Point mutations in a nanobody designed against a Rieske domain

The target was a Rieske domain-containing protein from the Terrabacteria group, and the sequence used may represent one domain of it. The binder was a 122-residue nanobody (VHH), numbered sequentially along its chain, as was the target.

Target sequence: MDHAARGAGGRTWGRGGRTRGRSGGEVNPRKGVWTDVGALADFDEGRGKLVHAGAVSAFVFRRGEAVSAVSAICSHLPCELWWDGEQSLLACPCHPVWFTPEGKPKSKYPMPSLNEVKARTTADERVEVLGT

Starting nanobody: QVQLVESGGGLVQAGASLRLSCAASGSALSASLYILGWYRQAPGKQRELVAAIFSVGGLTNYADSVKGRFTISRDRAKNMVYLQMNSLKPEDTAVYYCNFALFGSGEVYHSWGQGTQVTVSS

Folding the sequences together gives this model.
């Protein structure tokens, strides 16, 4: 299995995070699969970029050598979001709601934030997103 | 592509009403997913969304500063977008821009009118 456990800034993930299931029916979910979603050079600062990592749709945001990501699926209804460069926000085509790059809703009504999606840069200047 | 032409700006006193109009034309109006809207830019400030109307369902959104005072509407047959501005305040003074936002390829593509000045005096 892919051992590329680097976080933002190229760190190797080595925390020893193995979790055993216990007797009595507890199930440890799969941690996901780090998926290469492109070269860092293809991610422009000041805008989000839609990527797909298996079943995960995410917007990736770049700041220097670091990246972050949020789910690209609107938290209320399953509509894929778009990047709106004029507002520097994620726009929902189905409802009049926007989200910040951090996933906070900008809506007249209370709404859940978007889920964070783990993202990192590698030593080879690639962007990886934790998908399925 | 889409072309947008605003009209209806002017100088009014505080408390007055004004109606802005935007004539929209072009092939992009046949798209299924877009937003028509009004933005404004006051001197020394960033351009901000005022009101938006979505192509799907006609749902609307408003900046907090204008809720209850401004209403966006459209006439689909005439390809017109309107902004009814009531109870105007000096803080509403700005250049108002009609905007067309097309959803495509994971990004929103904006088209702008030339703008119309609204000045609200005390």
């Amino acid at each position: 299995m892919d051992h590329a456990a680097r976080g933002a800034g190229g760190r190797t993930w080595g925390r020893g995070g193995r979790t055993r299931g216990r007797s009595g029916g507890e199930v440890n979910p799969r941690k996901g699969v780090w998926t290469d979603v492109g070269a860092l050079a293809d991610f422009d600062e000041g805008r989000g970029k839609l990527v797909h990592a298996g079943a995960v749709s995410a917007f990736v945001f770049r700041r220097g050598e670091a990246v972050s990501a949020v789910s690209a699926i609107c938290s209320h209804l399953p509509c894929e979001l778009w990047w709106d460069g004029e507002q520097s926000l994620l726009a929902c085509p189905c409802h009049p709601v926007w989200f910040t790059p951090e996933g906070k809703p900008k809506s007249k009504y209370p709404m859940p934030s978007l889920n964070e999606v783990k993202a990192r840069t590698t030593a080879d200047e690639r962007v990886e997103v934790l998908g399925t | 592509q889409v072309q947008l032409v605003e009209s209806g700006g002017g100088l009014v006193q505080a408390g007055a009403s004004l109606r802005l109009s935007c004539a929209a034309s072009g092939s992009a109006l046949s798209a299924s997913l877009y937003i028509l809207g009004w933005y404004r830019q006051a001197p020394g400030k960033q351009r901000e969304l005022v009101a938006a109307i979505f192509s799907v369902g006609g749902l609307t959104n408003y900046a907090d500063s204008v809720k209850g005072r401004f209403t966006i509407s459209r006439d689909r047959a005439k390809n017109m977008v309107y902004l009814q501005m009531n109870s105007l305040k000096p803080e509403d003074t700005a250049v108002y821009y009609c905007n067309f936002a097309l959803f495509g390829s994971g990004e929103v593509y904006h088209s702008w009118g030339q703008g119309t000045q609204v000045t609200v005096s005390s």

The target site comprised the strand residues Leu50, Phe59, Trp82, Trp83, Asp84 and Trp98, and the loop residues Arg47, Leu81, Glu86, Gln87 and Cys92 through Pro96. All structures and outcomes were computed, and the descriptions of binding reflect predicted interface quality without experimental support.

Each variant carried one nanobody mutation and was compared with the reference, the best design up to that point. The first reference was the starting nanobody, which could not be placed reliably on the target.

1. Leu59→Phe, in CDR2, was predicted to be a large improvement. The nanobody now adopted a defined pose, with Phe59 lying against target Trp98, Lys106, Ser107 and Lys108. A flat aromatic ring may have offered the tryptophan and the aliphatic parts of the lysines a broader surface than leucine could. This variant became the reference.

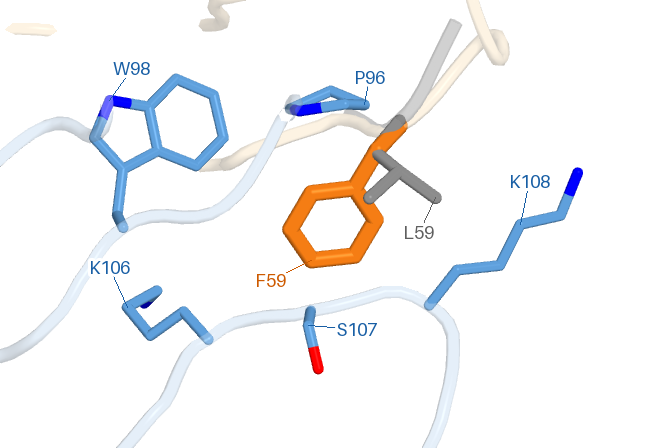
Leu59→Phe near target Pro96, Trp98 and Lys106 through Lys108, with the earlier binder overlaid on the new pose, the old side chain in gray, the new one in orange and target residues in blue. Throughout, dashed lines are the polar contacts of just the one model drawn; a bond that most other predictions lack is treated as absent in the text.

2. Carrying Phe59→Ile, the modelled complex appeared far less stable than the reference. The ring had rested on target Trp98 and Lys106 through Lys108, whereas isoleucine gave no dependable pose. Both aliphatic residues had now behaved alike here, suggesting that shape mattered beyond hydrophobicity. Phe59 was retained.

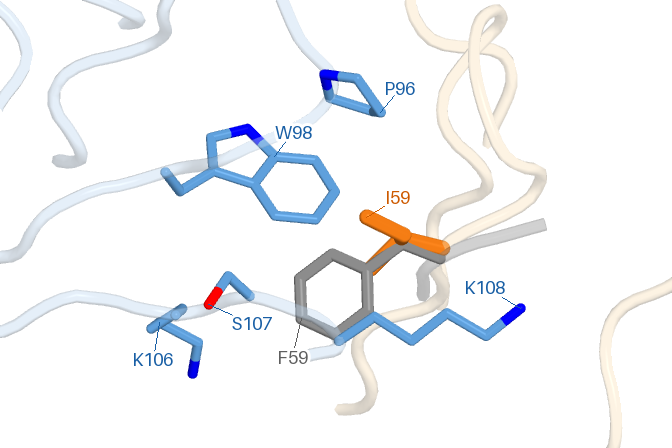
Phe59→Ile overlaid on the earlier design's pose, with target Pro96, Trp98 and Lys106 through Lys108.

3. Ser105→Gly, in CDR3, was computed to be unfavorable for binding. Either residue only grazed target Trp82, but contacts shifted elsewhere. Nanobody Leu33, Ile35 and Phe54 lost their packing against target His95, Trp98 and Val97, respectively, while nanobody Phe54, Phe59 and His110 gained contacts with target His95, Pro96 and Asp84. These exchanges did not clearly explain the decline, and Ser105 was kept.

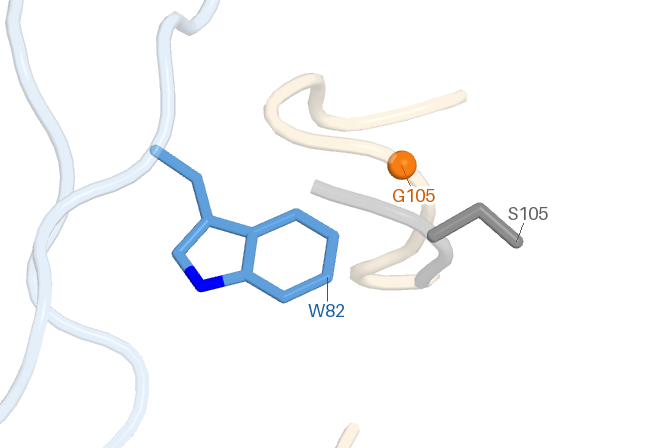
Ser105→Gly beside target Trp82.

4. Phe103→Gly, in CDR3, was likely an improvement in predicted binding. The phenylalanine had packed against target Trp82, Ala91, Cys92 and Pro93, while glycine made only marginal contact with Trp82. The pose shifted: nanobody Phe54 exchanged target Val97 for Pro93 and His95, and nanobody Leu49 reached target Trp98. Nanobody Leu33 and Ile35 lost their contacts with target His95 and Trp98. Despite its own contacts, the bulky ring may have prevented a better overall fit. The variant became the reference.

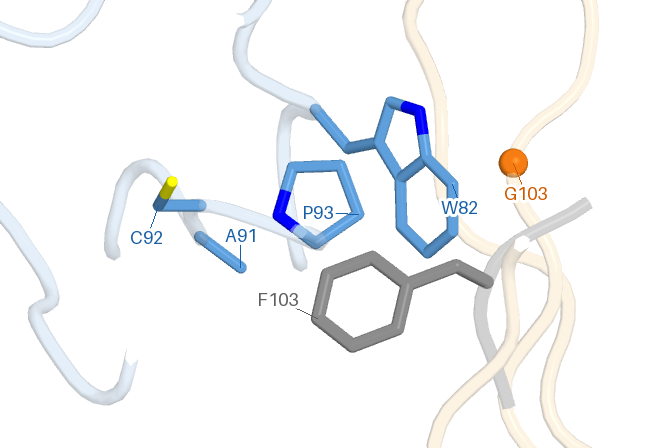
Phe103→Gly with target Trp82, Ala91, Cys92 and Pro93.

5. With Glu107→Pro in CDR3, the predicted complex appeared much less stable than the reference. The glutamate had formed a salt bridge with target Arg47, whereas proline scarcely reached Arg47 or Trp83. The backbone hydrogen bond between nanobody Gly106 and target Trp83 also disappeared, although nanobody Ile35 gained contact with target Trp82. Proline removed the charge and probably constrained the neighboring backbone as well. The mutation was discarded.

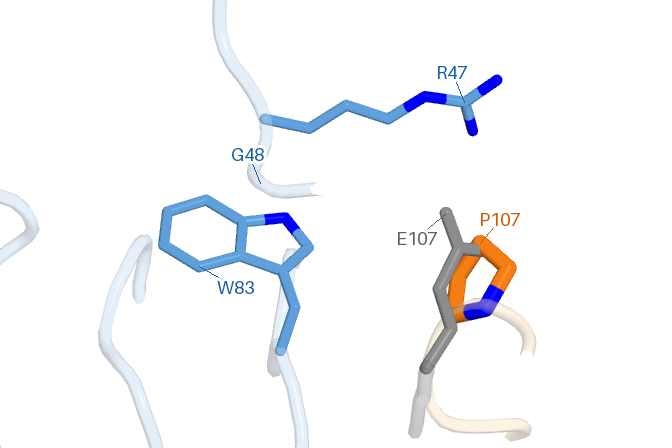
Glu107→Pro with target Arg47, Gly48 and Trp83.

6. Phe54→His, in CDR2, was predicted to be strongly unfavorable for binding. Phe54 had sat against target Pro93, His95, Pro96 and Trp98, and with histidine no reliable pose was found. The smaller, more polar ring was presumably a poor match for this cluster of proline and aromatic rings. Phe54 remained.

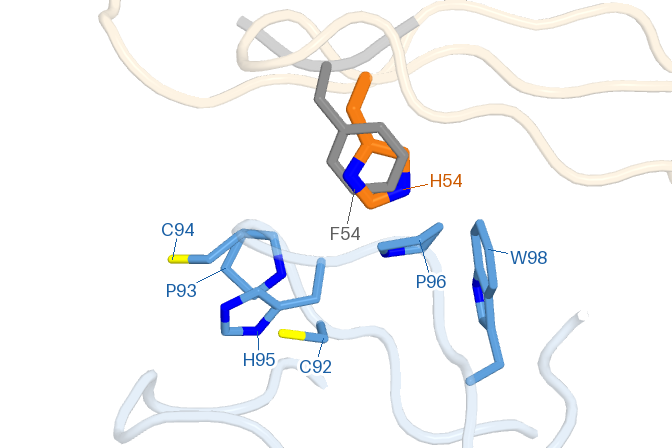
Phe54→His with target Cys92 through Pro96 and Trp98.

7. Val108→Tyr, in CDR3, was a major setback in the predictions. Valine had packed against target Trp82, Trp83 and Asp84 while forming a backbone hydrogen bond with Trp83. The tyrosine variant could not be positioned with confidence, perhaps because the large ring did not fit where the two backbones met. Val108 was retained.

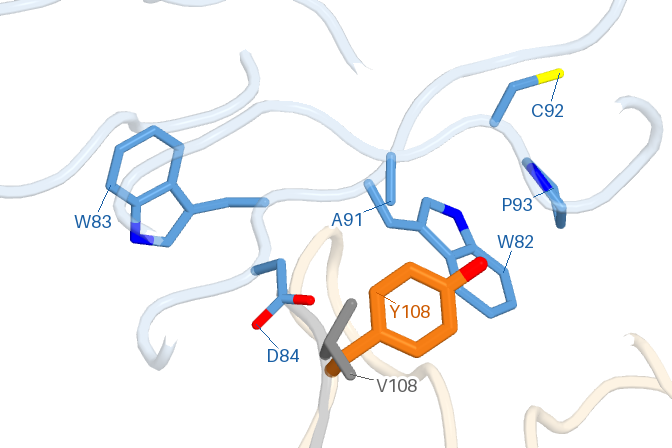
Val108→Tyr with target Trp82 through Asp84 and Ala91 through Pro93.

8. Carrying Phe59→Ile, now on the Gly103 background, the computed complex appeared far less stable than the reference. In this pose Phe59 covered target Cys94, His95 and Pro96, but isoleucine reached only Pro96. The compact, branched side chain apparently could not span the loop as the ring did. The reference was unchanged.

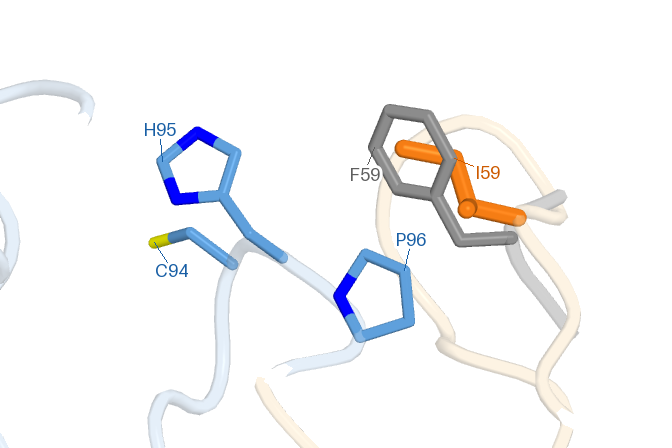
Phe59→Ile with target Cys94, His95 and Pro96.

9. Leu102→Phe, in CDR3, was predicted to be neutral for binding. Both side chains merely brushed target Trp82, so the added ring seemed to find no useful surface. Leu102 was kept.

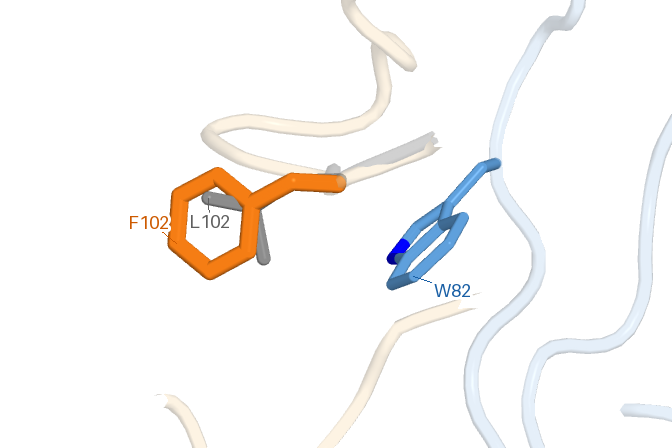
Leu102→Phe beside target Trp82.

10. Leu33→Ile, in CDR1, was likely a setback for modelled binding. Leucine had contacted target Pro93 and Cys94; isoleucine kept Pro93 but exchanged Cys94 for Trp82. Because the two residues are isomers, the difference probably lay in shape, with branching nearer the backbone shortening the reach along the target loop. The mutation was not adopted.

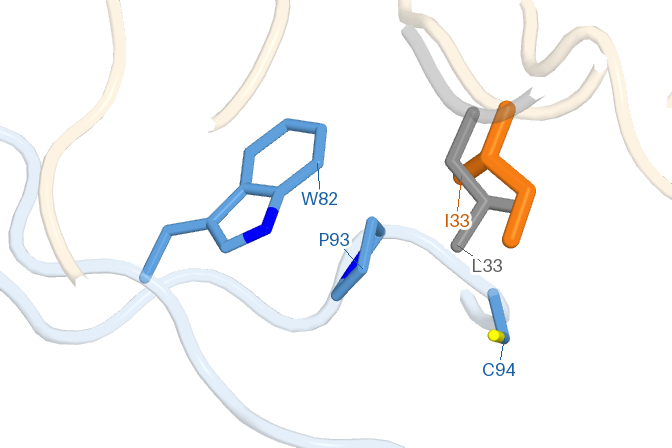
Leu33→Ile with target Trp82, Pro93 and Cys94.

11. With Tyr109→Arg in CDR3, the predicted complex appeared more stable than the reference. Neither residue made a consistent contact with the target, so the contacts did not account for the gain. An indirect effect on loop conformation or charge was possible but not established. This variant became the reference.

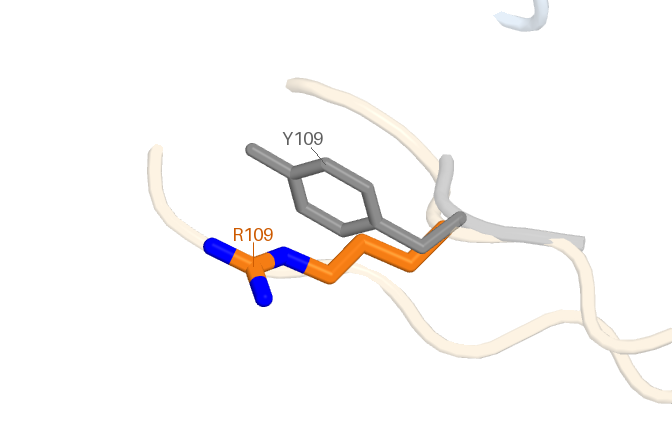
Tyr109→Arg, with no target residue close enough to be drawn.

12. Ser105→Gly, now alongside Gly103 and Arg109, was computed to be neutral for binding. Serine and glycine each made only glancing contact with target Leu50. The penalty seen in variant 3 did not recur, suggesting that it had depended on the earlier sequence or pose. Ser105 stayed in place.

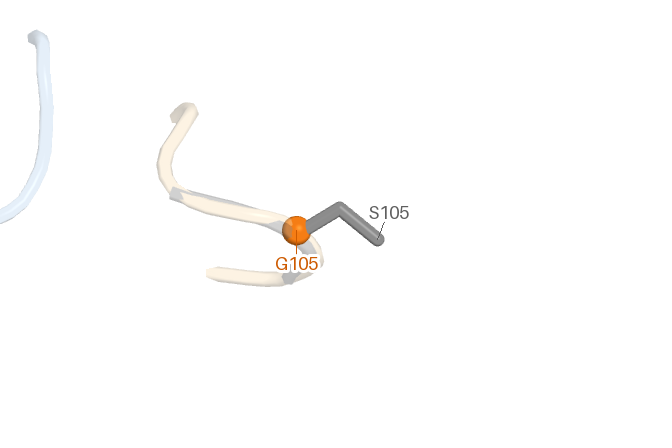
Ser105→Gly, with no target residue near enough to appear.

13. Phe59→Ile, on the Arg109 background, was predicted to be a setback. Phenylalanine contacted target His95 and Pro96, and isoleucine kept only Pro96. The penalty was milder than in variants 2 and 8, but again pointed to a preference for the broad ring. Phe59 was retained.

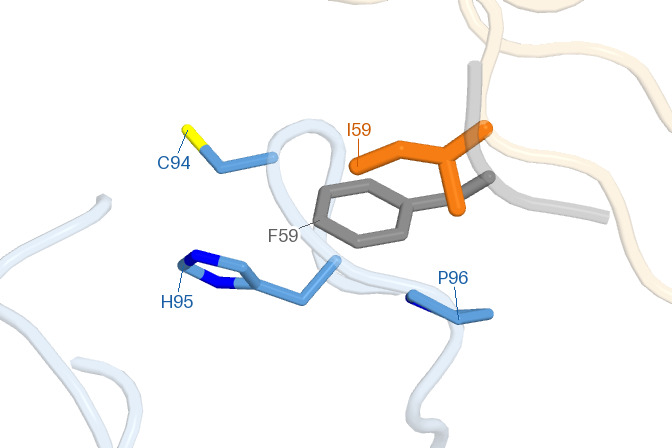
Phe59→Ile on the Arg109 background, with target Cys94, His95 and Pro96.

14. Carrying Val108→Leu, the modelled complex appeared less stable than the reference. Leucine preserved the backbone hydrogen bond with target Trp83 and the contacts with Trp82 and Asp84, but packed against Ala91 in place of Trp83. Nanobody Leu33 also lost target Cys94, and nanobody Glu107 lost target Trp83. Together with variant 7, this suggested a tight space in which extra bulk disturbed the surrounding interface. Val108 was kept.

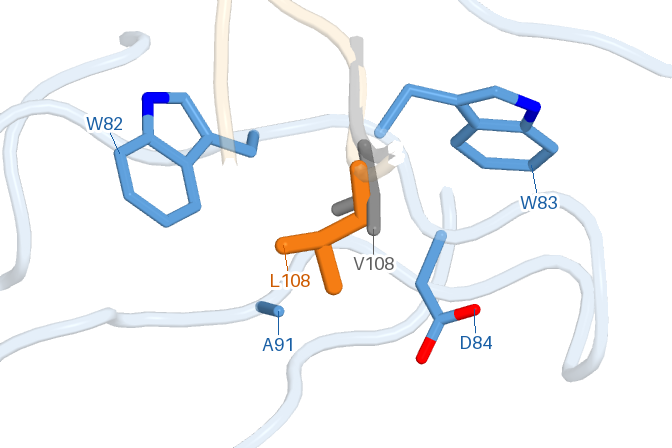
Val108→Leu with target Trp82, Trp83, Asp84 and Ala91.

15. Gly103→Phe, which restored the starting residue, was expected to be strongly unfavorable for binding. Where glycine had only skirted target Trp82, the ring again packed against Trp82, Ala91, Cys92 and Pro93, while nanobody Leu33 lost target Cys94. As in variant 4, more contact at this position accompanied a poorer prediction, consistent with the ring obstructing the fit elsewhere. Gly103 remained.

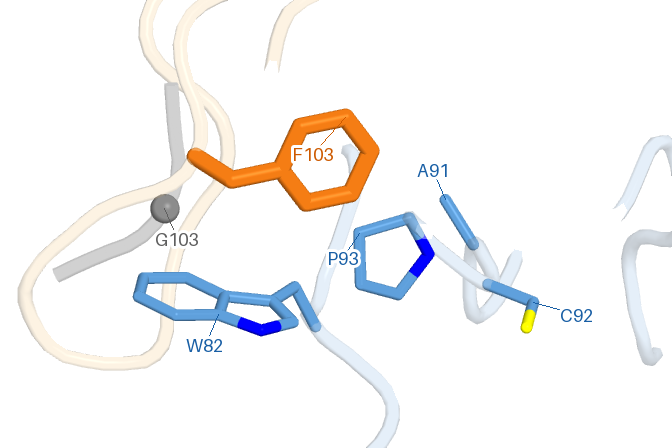
Gly103→Phe with target Trp82, Ala91, Cys92 and Pro93.

16. Gly106→Ile, in CDR3, was likely a large setback for predicted binding. Glycine had formed a backbone hydrogen bond with target Trp83; isoleucine lacked this bond and made only slight contact with target Arg47. The bond may have required a close approach or a backbone conformation that a β-branched residue could not readily achieve. The mutation was discarded.

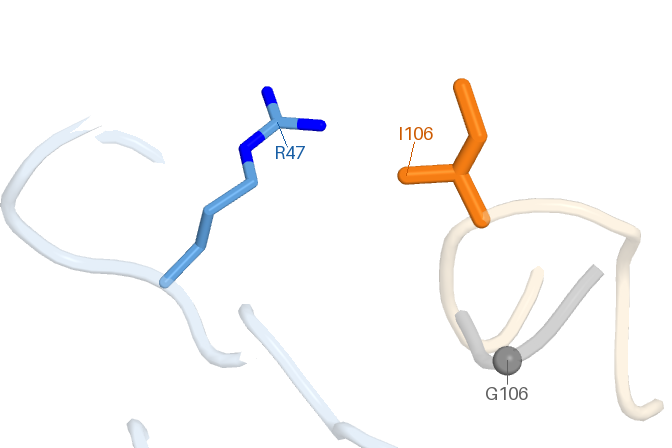
Gly106→Ile beside target Arg47, with the earlier binder overlaid on the new pose.

17. With Thr60→Lys in CDR2, the computed complex appeared about as stable as the reference. Both residues were at the margin of contact with target Pro96, so the added length and charge seemed to find no partner. Thr60 was kept.

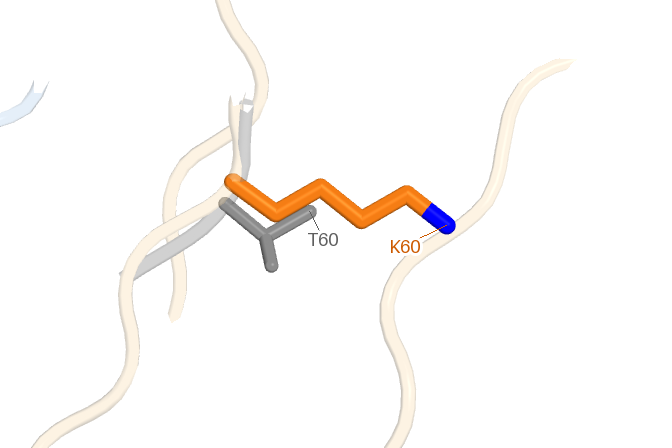
Thr60→Lys, with no target residue close enough to be shown.

18. Glu107→Tyr was predicted to be highly unfavorable for binding. Tyrosine kept the packing against target Trp83 and lay against target Arg47, but could not reproduce the salt bridge. A new hydrogen bond from nanobody Asn61 to the backbone of target Pro96 did not compensate. Since proline and tyrosine both fared poorly, loss of the negative charge was the likely common cause. Glu107 was retained.

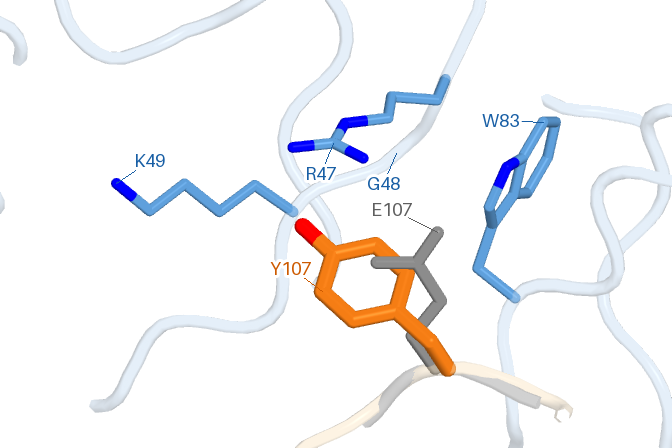
Glu107→Tyr with target Arg47, Gly48, Lys49 and Trp83.

The best design overall was variant 11, which combined Leu59→Phe, Phe103→Gly and Tyr109→Arg. Its predicted binding was far better than that of the starting nanobody, although the interface was modelled with only moderate confidence.

Final nanobody: QVQLVESGGGLVQAGASLRLSCAASGSALSASLYILGWYRQAPGKQRELVAAIFSVGGFTNYADSVKGRFTISRDRAKNMVYLQMNSLKPEDTAVYYCNFALGGSGEVRHSWGQGTQVTVSS

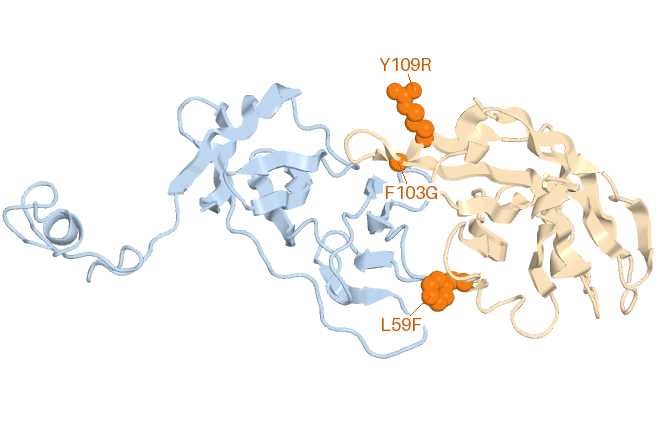
The whole final complex, with the target in pale blue, the nanobody in pale orange and the side chains that differ from the start as orange spheres.

The predictions favored a binder that engaged two parts of this target. At the target's Pro93–Pro96 loop and nearby Trp98, they preferred nonpolar nanobody side chains of particular shapes: phenylalanine at positions 54 and 59, and leucine at 33. At the target strand around Trp83, they favored backbone hydrogen bonds from nanobody Gly106 and a compact Val108, with an acidic residue at 107 paired to target Arg47. Nanobody Arg47, Leu49, His110 and Trp112 added contacts across target Asp84, Glu86 and Gln87, while nanobody Val56 and Asn61 met target Cys94 and Trp98, but none of these positions was varied.

Among the remaining nanobody positions, the predictions favored glycine at 103 and, for reasons the contacts did not reveal, arginine at 109. Positions 60 and 102 tolerated the substitutions tried, and 105 did so only on the later background. The changes to avoid, according to the models, were histidine at 54, aliphatic residues at 59, isoleucine at 33, added bulk at 103, 106 or 108, and loss of the negative charge at 107.